Student: How does a binder grip a surface made largely of glycine, alanine, proline and other nonpolar residues, with an acidic pair at one edge? That is the site on this polyketide cyclase from Alphaproteobacteria.

The target is: MSDASASAEGQDRMIDVARSTTVSVAPDAVWQAIGDFCGIADWHPAVTACSLSKPGSASVRTLTLAGGATLSEELVHWDDAAMSYTYKIVEGPLPVENYTSTIAVSDGGDGSARIDWSGRFEASGASVDEASGVIAGIYESGLAALVAKVEG

The starting minibinder is: QRRGGGSDERREELLEEFARELRKAKNRRSVYRVFRRYQERLDDSDPEAPAGLFELIFTEAAKLKSQ

Predicted structure:
Amino acid sequence: MSDASASAEGQDRMIDVARSTTVSVAPDAVWQAIGDFCGIADWHPAVTACSLSKPGSASVRTLTLAGGATLSEELVHWDDAAMSYTYKIVEGPLPVENYTSTIAVSDGGDGSARIDWSGRFEASGASVDEASGVIAGIYESGLAALVAKVEG
Amino acid sequence: QRRGGGSDERREELLEEFARELRKAKNRRSVYRVFRRYQERLDDSDPEAPAGLFELIFTEAAKLKSQ
């Protein structure tokens, strides 16, 4: 129980949340909107400002959220050819820990694009359902705003 | 002319109720519990509804973290 349960409990408590959407523009146009790490302040309605860490250190974006709270996130991987990036949360008000997330753009067919936003995390300071709901809502509202921005 | 009818008025009433409940929260867990309860009640097809919820929860979460 103890050895297996410690490892298995870690895996059992990891939550996966994923949302996707299709937009009626080419993938390159979508990547122009999201392919800047601090550019999230320009498209996500919950983010009012962004600043980046100093050059020569880990790439950390510090987001000012609607209402004034801050969220710091570190870039883990950036791939322009795949039009994707992966980040983790360093510090913030969200009810999660060990949070890693990827946002990616791909060909949607017929001149359209597909955007996928997914995260993997544990609930912290909230139930699984509560933490999942917060993260899902962030992805849903961000994707809806992206559609409006790039198609408008 | 009258202000919006069904869905806009219902959304604003829900957000006002939500704000009242959030102001009662004494810790972040309560903030997220209240959020989840109201998130289930909003029309997912309305892209403006989630923004109101997030502004309110992050406002209240910021107050509780500053201790």

Tutor: Small residues leave backbone exposed and offer shallow surfaces to cover, while the acids, target D129 and E130, invite polar partners. The binder meets them with its second and third helices. All the structures and binding effects we discuss are computed, not measured.

Student: Binder Y32, in helix 2, hydrogen-bonds to the backbone of target P93 and rests against P95 and V134. Is Y32K predicted to bind worse than the starting design?

Tutor: Yes, far worse, and the complex cannot be modelled reliably. A flexible, charged lysine probably cannot replace a ring that covers nonpolar surface and holds a hydroxyl in place.

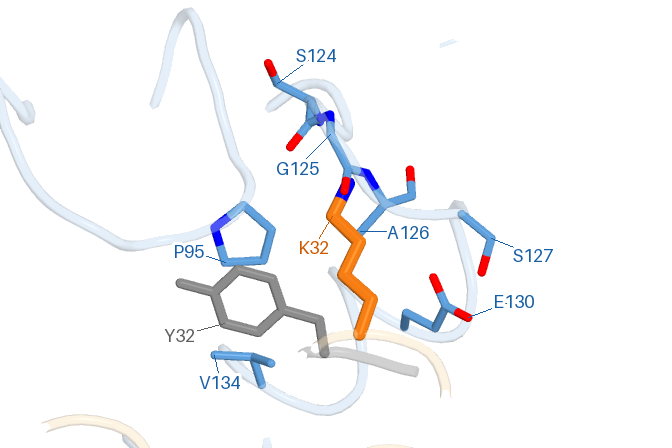
Y32K overlaid on the earlier pose near target P95 and V134, with the old side chain gray, the new one orange and target residues blue. Here and below, any dashes link polar atoms that lie close in one sampled model; a bond that most other predictions lack is treated as absent in the text.

Student: With Y32D replacing that same tyrosine, which way does predicted binding move?

Tutor: Sharply downward, again without a trustworthy pose. Aspartate is short and normally cannot donate a hydrogen bond, so it likely loses both the packing and the backbone link.

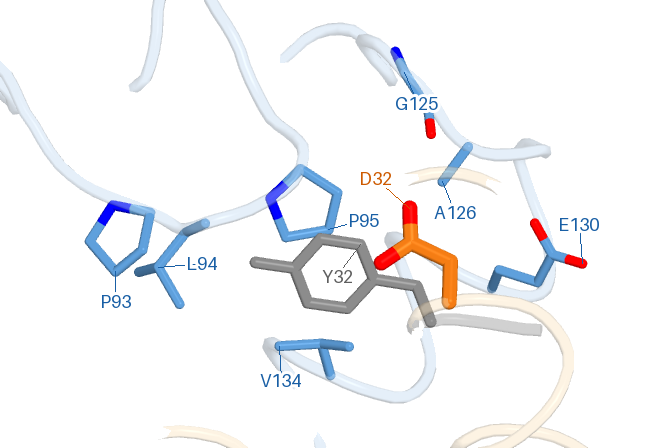
Y32D overlaid on the earlier pose near target P93, P95 and V134.

Student: In helix 3, binder F54 lies against target G137 and I138. Does F54L do anything to predicted binding?

Tutor: Yes, it strengthens it, and this becomes the running best. Leucine keeps both contacts. Binder A51 now reaches target P45, I57 reaches V134 and F58 reaches I138, although Y32 loses V134. The smaller side chain may let the helix settle more snugly.

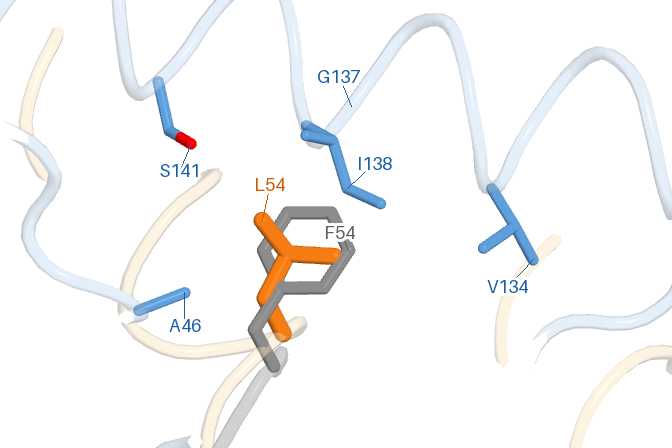
F54L beside target G137 and I138.

Student: Binder A51 now touches target P45. Is A51E expected to bind worse than the running best?

Tutor: Yes, it is worse. Glutamate still touches P45, so the contacts don't explain the decline.

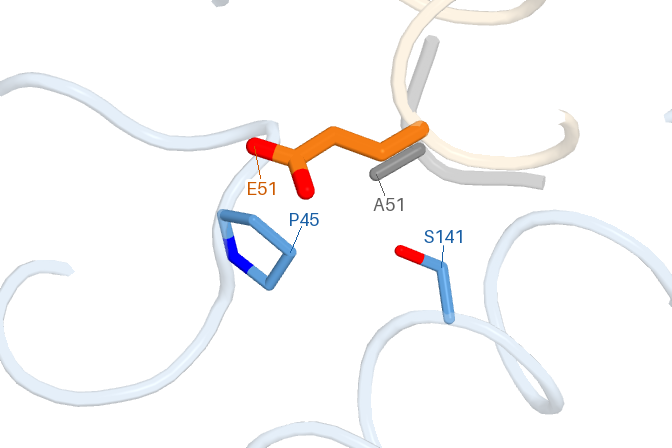
A51E beside target P45 and S141.

Student: Binder L54 covers target G137 and I138. What direction do the predictions give for L54N?

Tutor: Steeply down, with no dependable pose. Asparagine is close to leucine in size, which suggests that polarity is the trouble: burying an amide costs its hydrogen bonds to water.

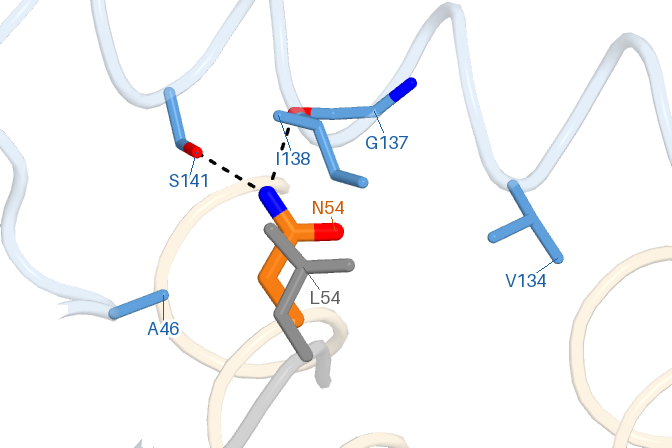
L54N near target G137 and I138.

Student: Binder F58, also in helix 3, contacts target A46, L65, L94 and I138. Does F58M change modelled binding?

Tutor: Yes, it weakens it. Methionine keeps the three larger partners but loses A46. A slender chain probably fills this nonpolar hollow less fully than a ring.

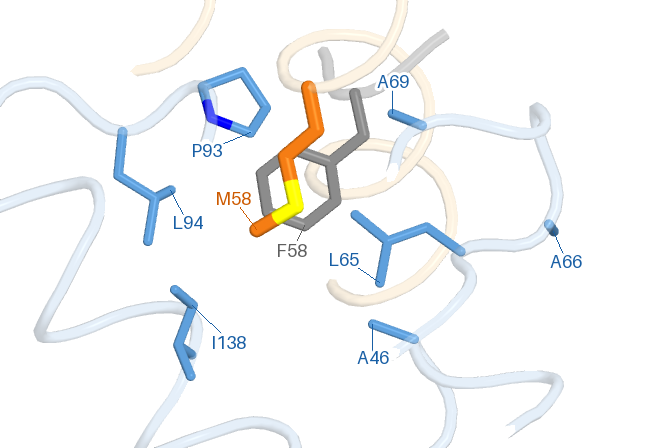
M58 of the F58M variant among target A46, L65, L94 and I138.

Student: Binder R33, in helix 2, lies against target E130 and forms a salt bridge with it. Is R33N predicted to be worse?

Tutor: Yes, by a large margin. Asparagine hydrogen-bonds to E130, but the salt bridge is gone. Binder E40 also ceases to sit near the like-charged target D129, which evidently does not compensate. The acidic edge seems to favor a long, positive partner.

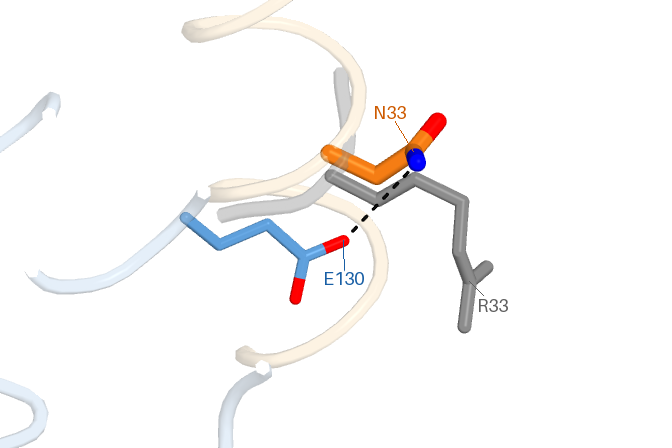
R33N beside target E130.

Student: Binder A51 touches target P45, while T59 only grazes target A66 and G67. Where does A51E/T59E take predicted binding?

Tutor: Upward, and both mutations are carried forward. E51 has no stable contact, whereas E59 lies against A66 and G67. Binder Y32 regains target V134, L54 adds A46 and F58 adds A66, while I57 loses V134 and E40 moves away from D129. Since A51E alone was unfavorable, T59E is the likelier contributor, perhaps through its longer reach, though it isn't assessed by itself.

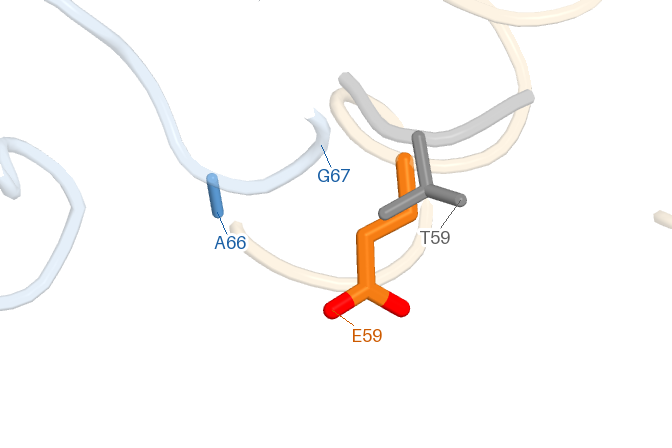
T59E beside target A66 and G67.

Student: Binder Y32 still bonds to the target's P93 backbone and covers P95 and V134. Does Y32F matter to computed binding?

Tutor: Yes, it weakens it greatly, and no reliable pose emerges. Only the hydroxyl is removed, so its hydrogen bond looks central. An aromatic ring alone appears insufficient.

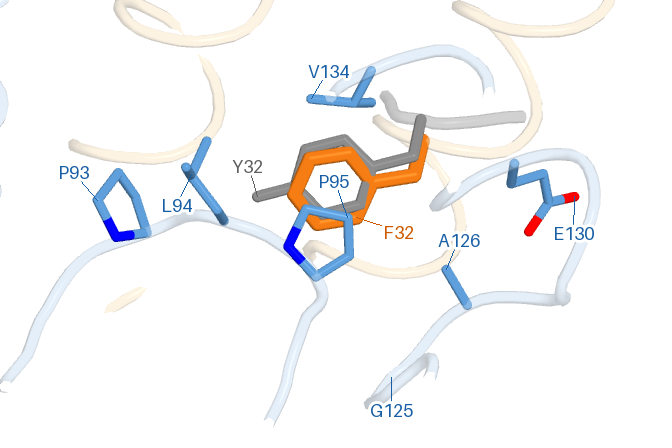
Y32F near target P93, P95 and V134.

Student: Y32Q/I57F replaces that tyrosine along with binder I57, which only brushes target V134. Is it predicted to be worse than the running best?

Tutor: Yes, far worse, and its placement is uncertain. Glutamine can donate a hydrogen bond but lacks tyrosine's shape and reach. Losing Y32 could account for the result, so we can't judge I57F separately.

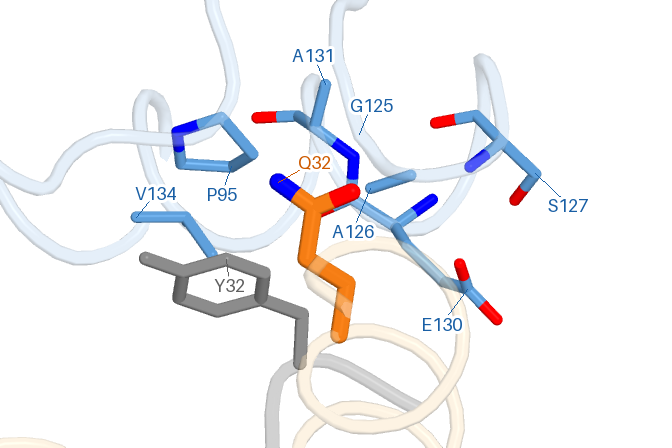
Y32Q overlaid on the earlier pose near target P95, E130 and V134.

Student: Binder R28, in helix 2, makes only glancing contact with target P93, whose backbone Y32 holds. Which way does R28E/Y32K send predicted binding?

Tutor: Far downward, without a credible pose. Y32K was already very damaging alone, so this tells us little about R28E beyond its failure to rescue the lysine.

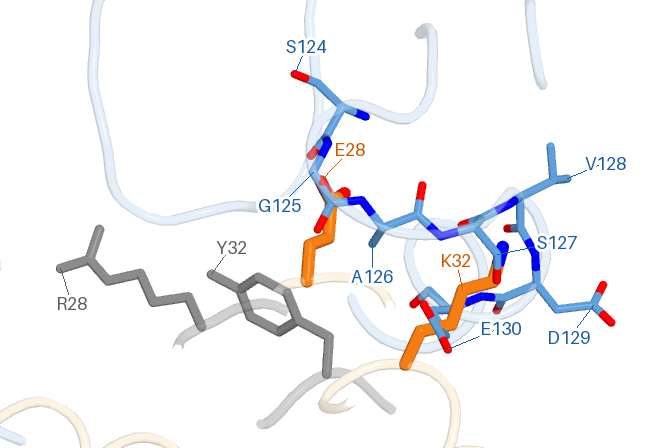
R28E/Y32K overlaid on the earlier pose near target G125, A126, D129 and E130.

Student: Binder S66, in the loop at the chain's end, has no lasting contact with the target. Does S66R have any predicted effect?

Tutor: Yes, it weakens binding greatly. Arginine makes no lasting contact either. Binder F58 loses target A46 and A66, and E59 loses A66, while I57 gains V134 and A62 gains A69. Helix 3 may shift, but the contacts don't reveal why, or why it costs so much.

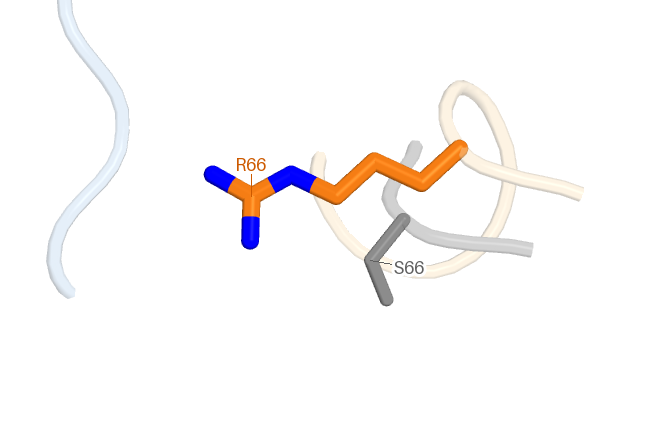
S66R, with no target residue near enough to be drawn.

Student: Binder F58 now contacts target A46, L65, A66, L94 and I138. Is F58L expected to bind worse?

Tutor: Yes, it is worse. Leucine retains only L65, and binder E59 loses target A66. As with methionine, being hydrophobic seems not to be enough without the ring's breadth.

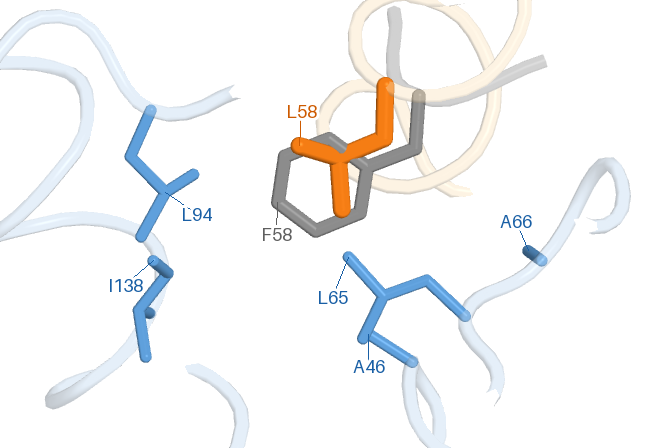
F58L among target A46, L65, A66, L94 and I138.

Student: Binder L54 rests on target A46, G137 and I138. In which direction does L54S move predicted binding?

Tutor: Strongly downward, and the pose is unreliable. Serine is small and polar, so it probably leaves this patch poorly covered. Together with asparagine, it argues for a nonpolar side chain here.

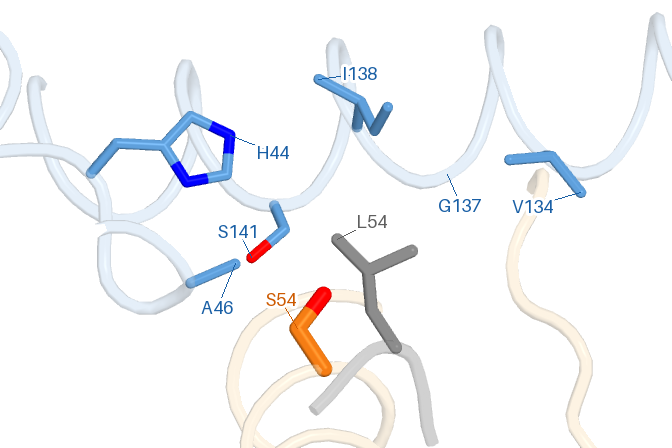
L54S overlaid on the earlier pose near target A46, G137 and I138.

Student: Binder E55, in helix 3, lies against target A66. Does E55I alter modelled binding?

Tutor: Yes, it strengthens it, giving a new running best. Isoleucine keeps the A66 contact, and a hydrocarbon plausibly suits alanine's methyl group better than a carboxylate does. Binder E51 now touches target P45 and I57 regains V134, although E40 is again close to the like-charged D129.

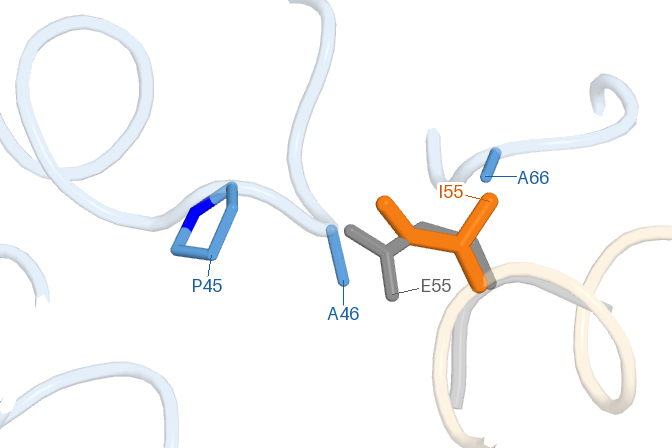
E55I near target P45, A46 and A66.

Student: Binder R36, in helix 2, rests on target D129 and E130 and forms a salt bridge with D129. Is R36I predicted to be worse than the running best?

Tutor: Yes, much worse. Isoleucine still touches both acids but cannot pair with their charge, and relief of the repulsion between binder E40 and target D129 doesn't make up for it. As at binder position 33, the positive charge appears to matter more than contact alone.

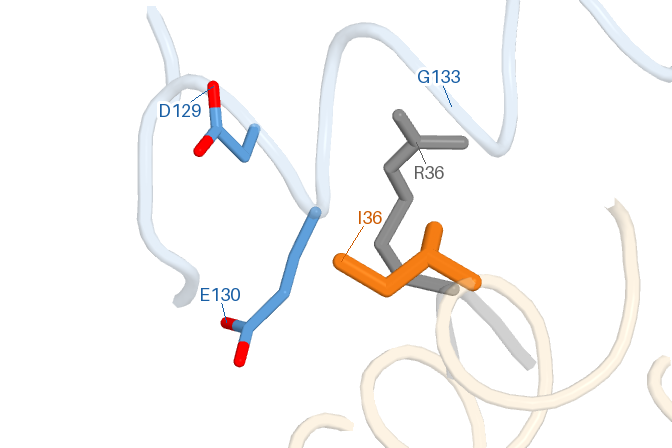
R36I beside target D129, E130 and G133.

Student: With I55 in place, binder F58 still contacts target A46, L65, A66, L94 and I138. Which way does F58L move predicted binding in this setting?

Tutor: Downward. Leucine only skims A46, L65, A66 and L94. Binder I55 gains target P45 and E40 moves off D129, but L54 loses A46 and G137. The ring probably helps seat its neighbors as well as filling its own space.

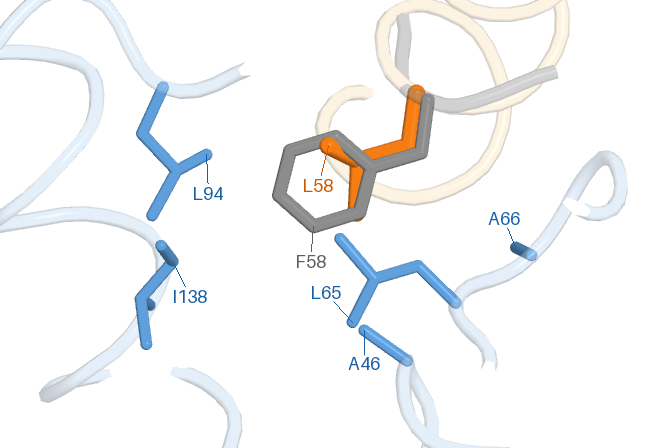
F58L in the I55 background, near target A46, L65, A66, L94 and I138.

Student: Which design comes out best overall?

Tutor: The one carrying A51E/F54L/E55I/T59E. It is predicted to bind far better than the start, with a confidently modelled interface.

Its sequence is: QRRGGGSDERREELLEEFARELRKAKNRRSVYRVFRRYQERLDDSDPEAPEGLLILIFEEAAKLKSQ

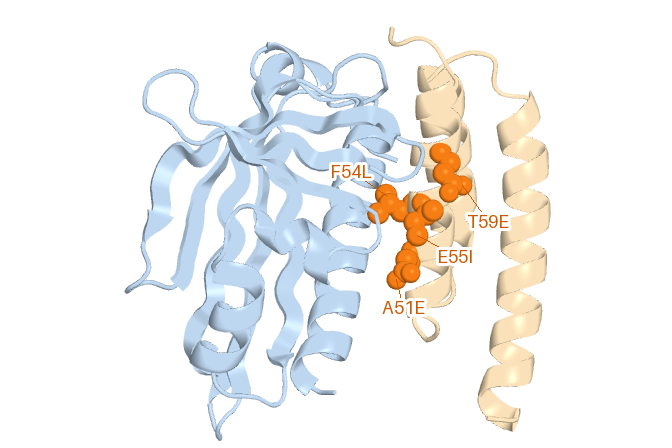
The final complex, with the target pale blue, the binder pale orange and side chains that differ from the start as orange spheres.

Student: So what does this target want from a binder?

Tutor: On binder helix 2, the predictions favor tyrosine at 32, with its hydroxyl on the target's P93 backbone and its ring against P95 and V134. They also favor arginines at 33 and 36, facing target E130 and D129.

On helix 3, they favor nonpolar side chains of fitting size: leucine at 54 over target G137 and I138, the broader phenylalanine at 58 among L65, L94 and I138, and isoleucine at 55 against A66. Glutamate at 59 probably helps, though it appears only together with E51, which is unfavorable alone.

They disfavor every tested replacement of binder Y32, polar residues at 54, methionine or leucine at 58, and giving up the charge at 33 or 36. Arginine at binder position 66 is also disfavored, for reasons that remain unclear.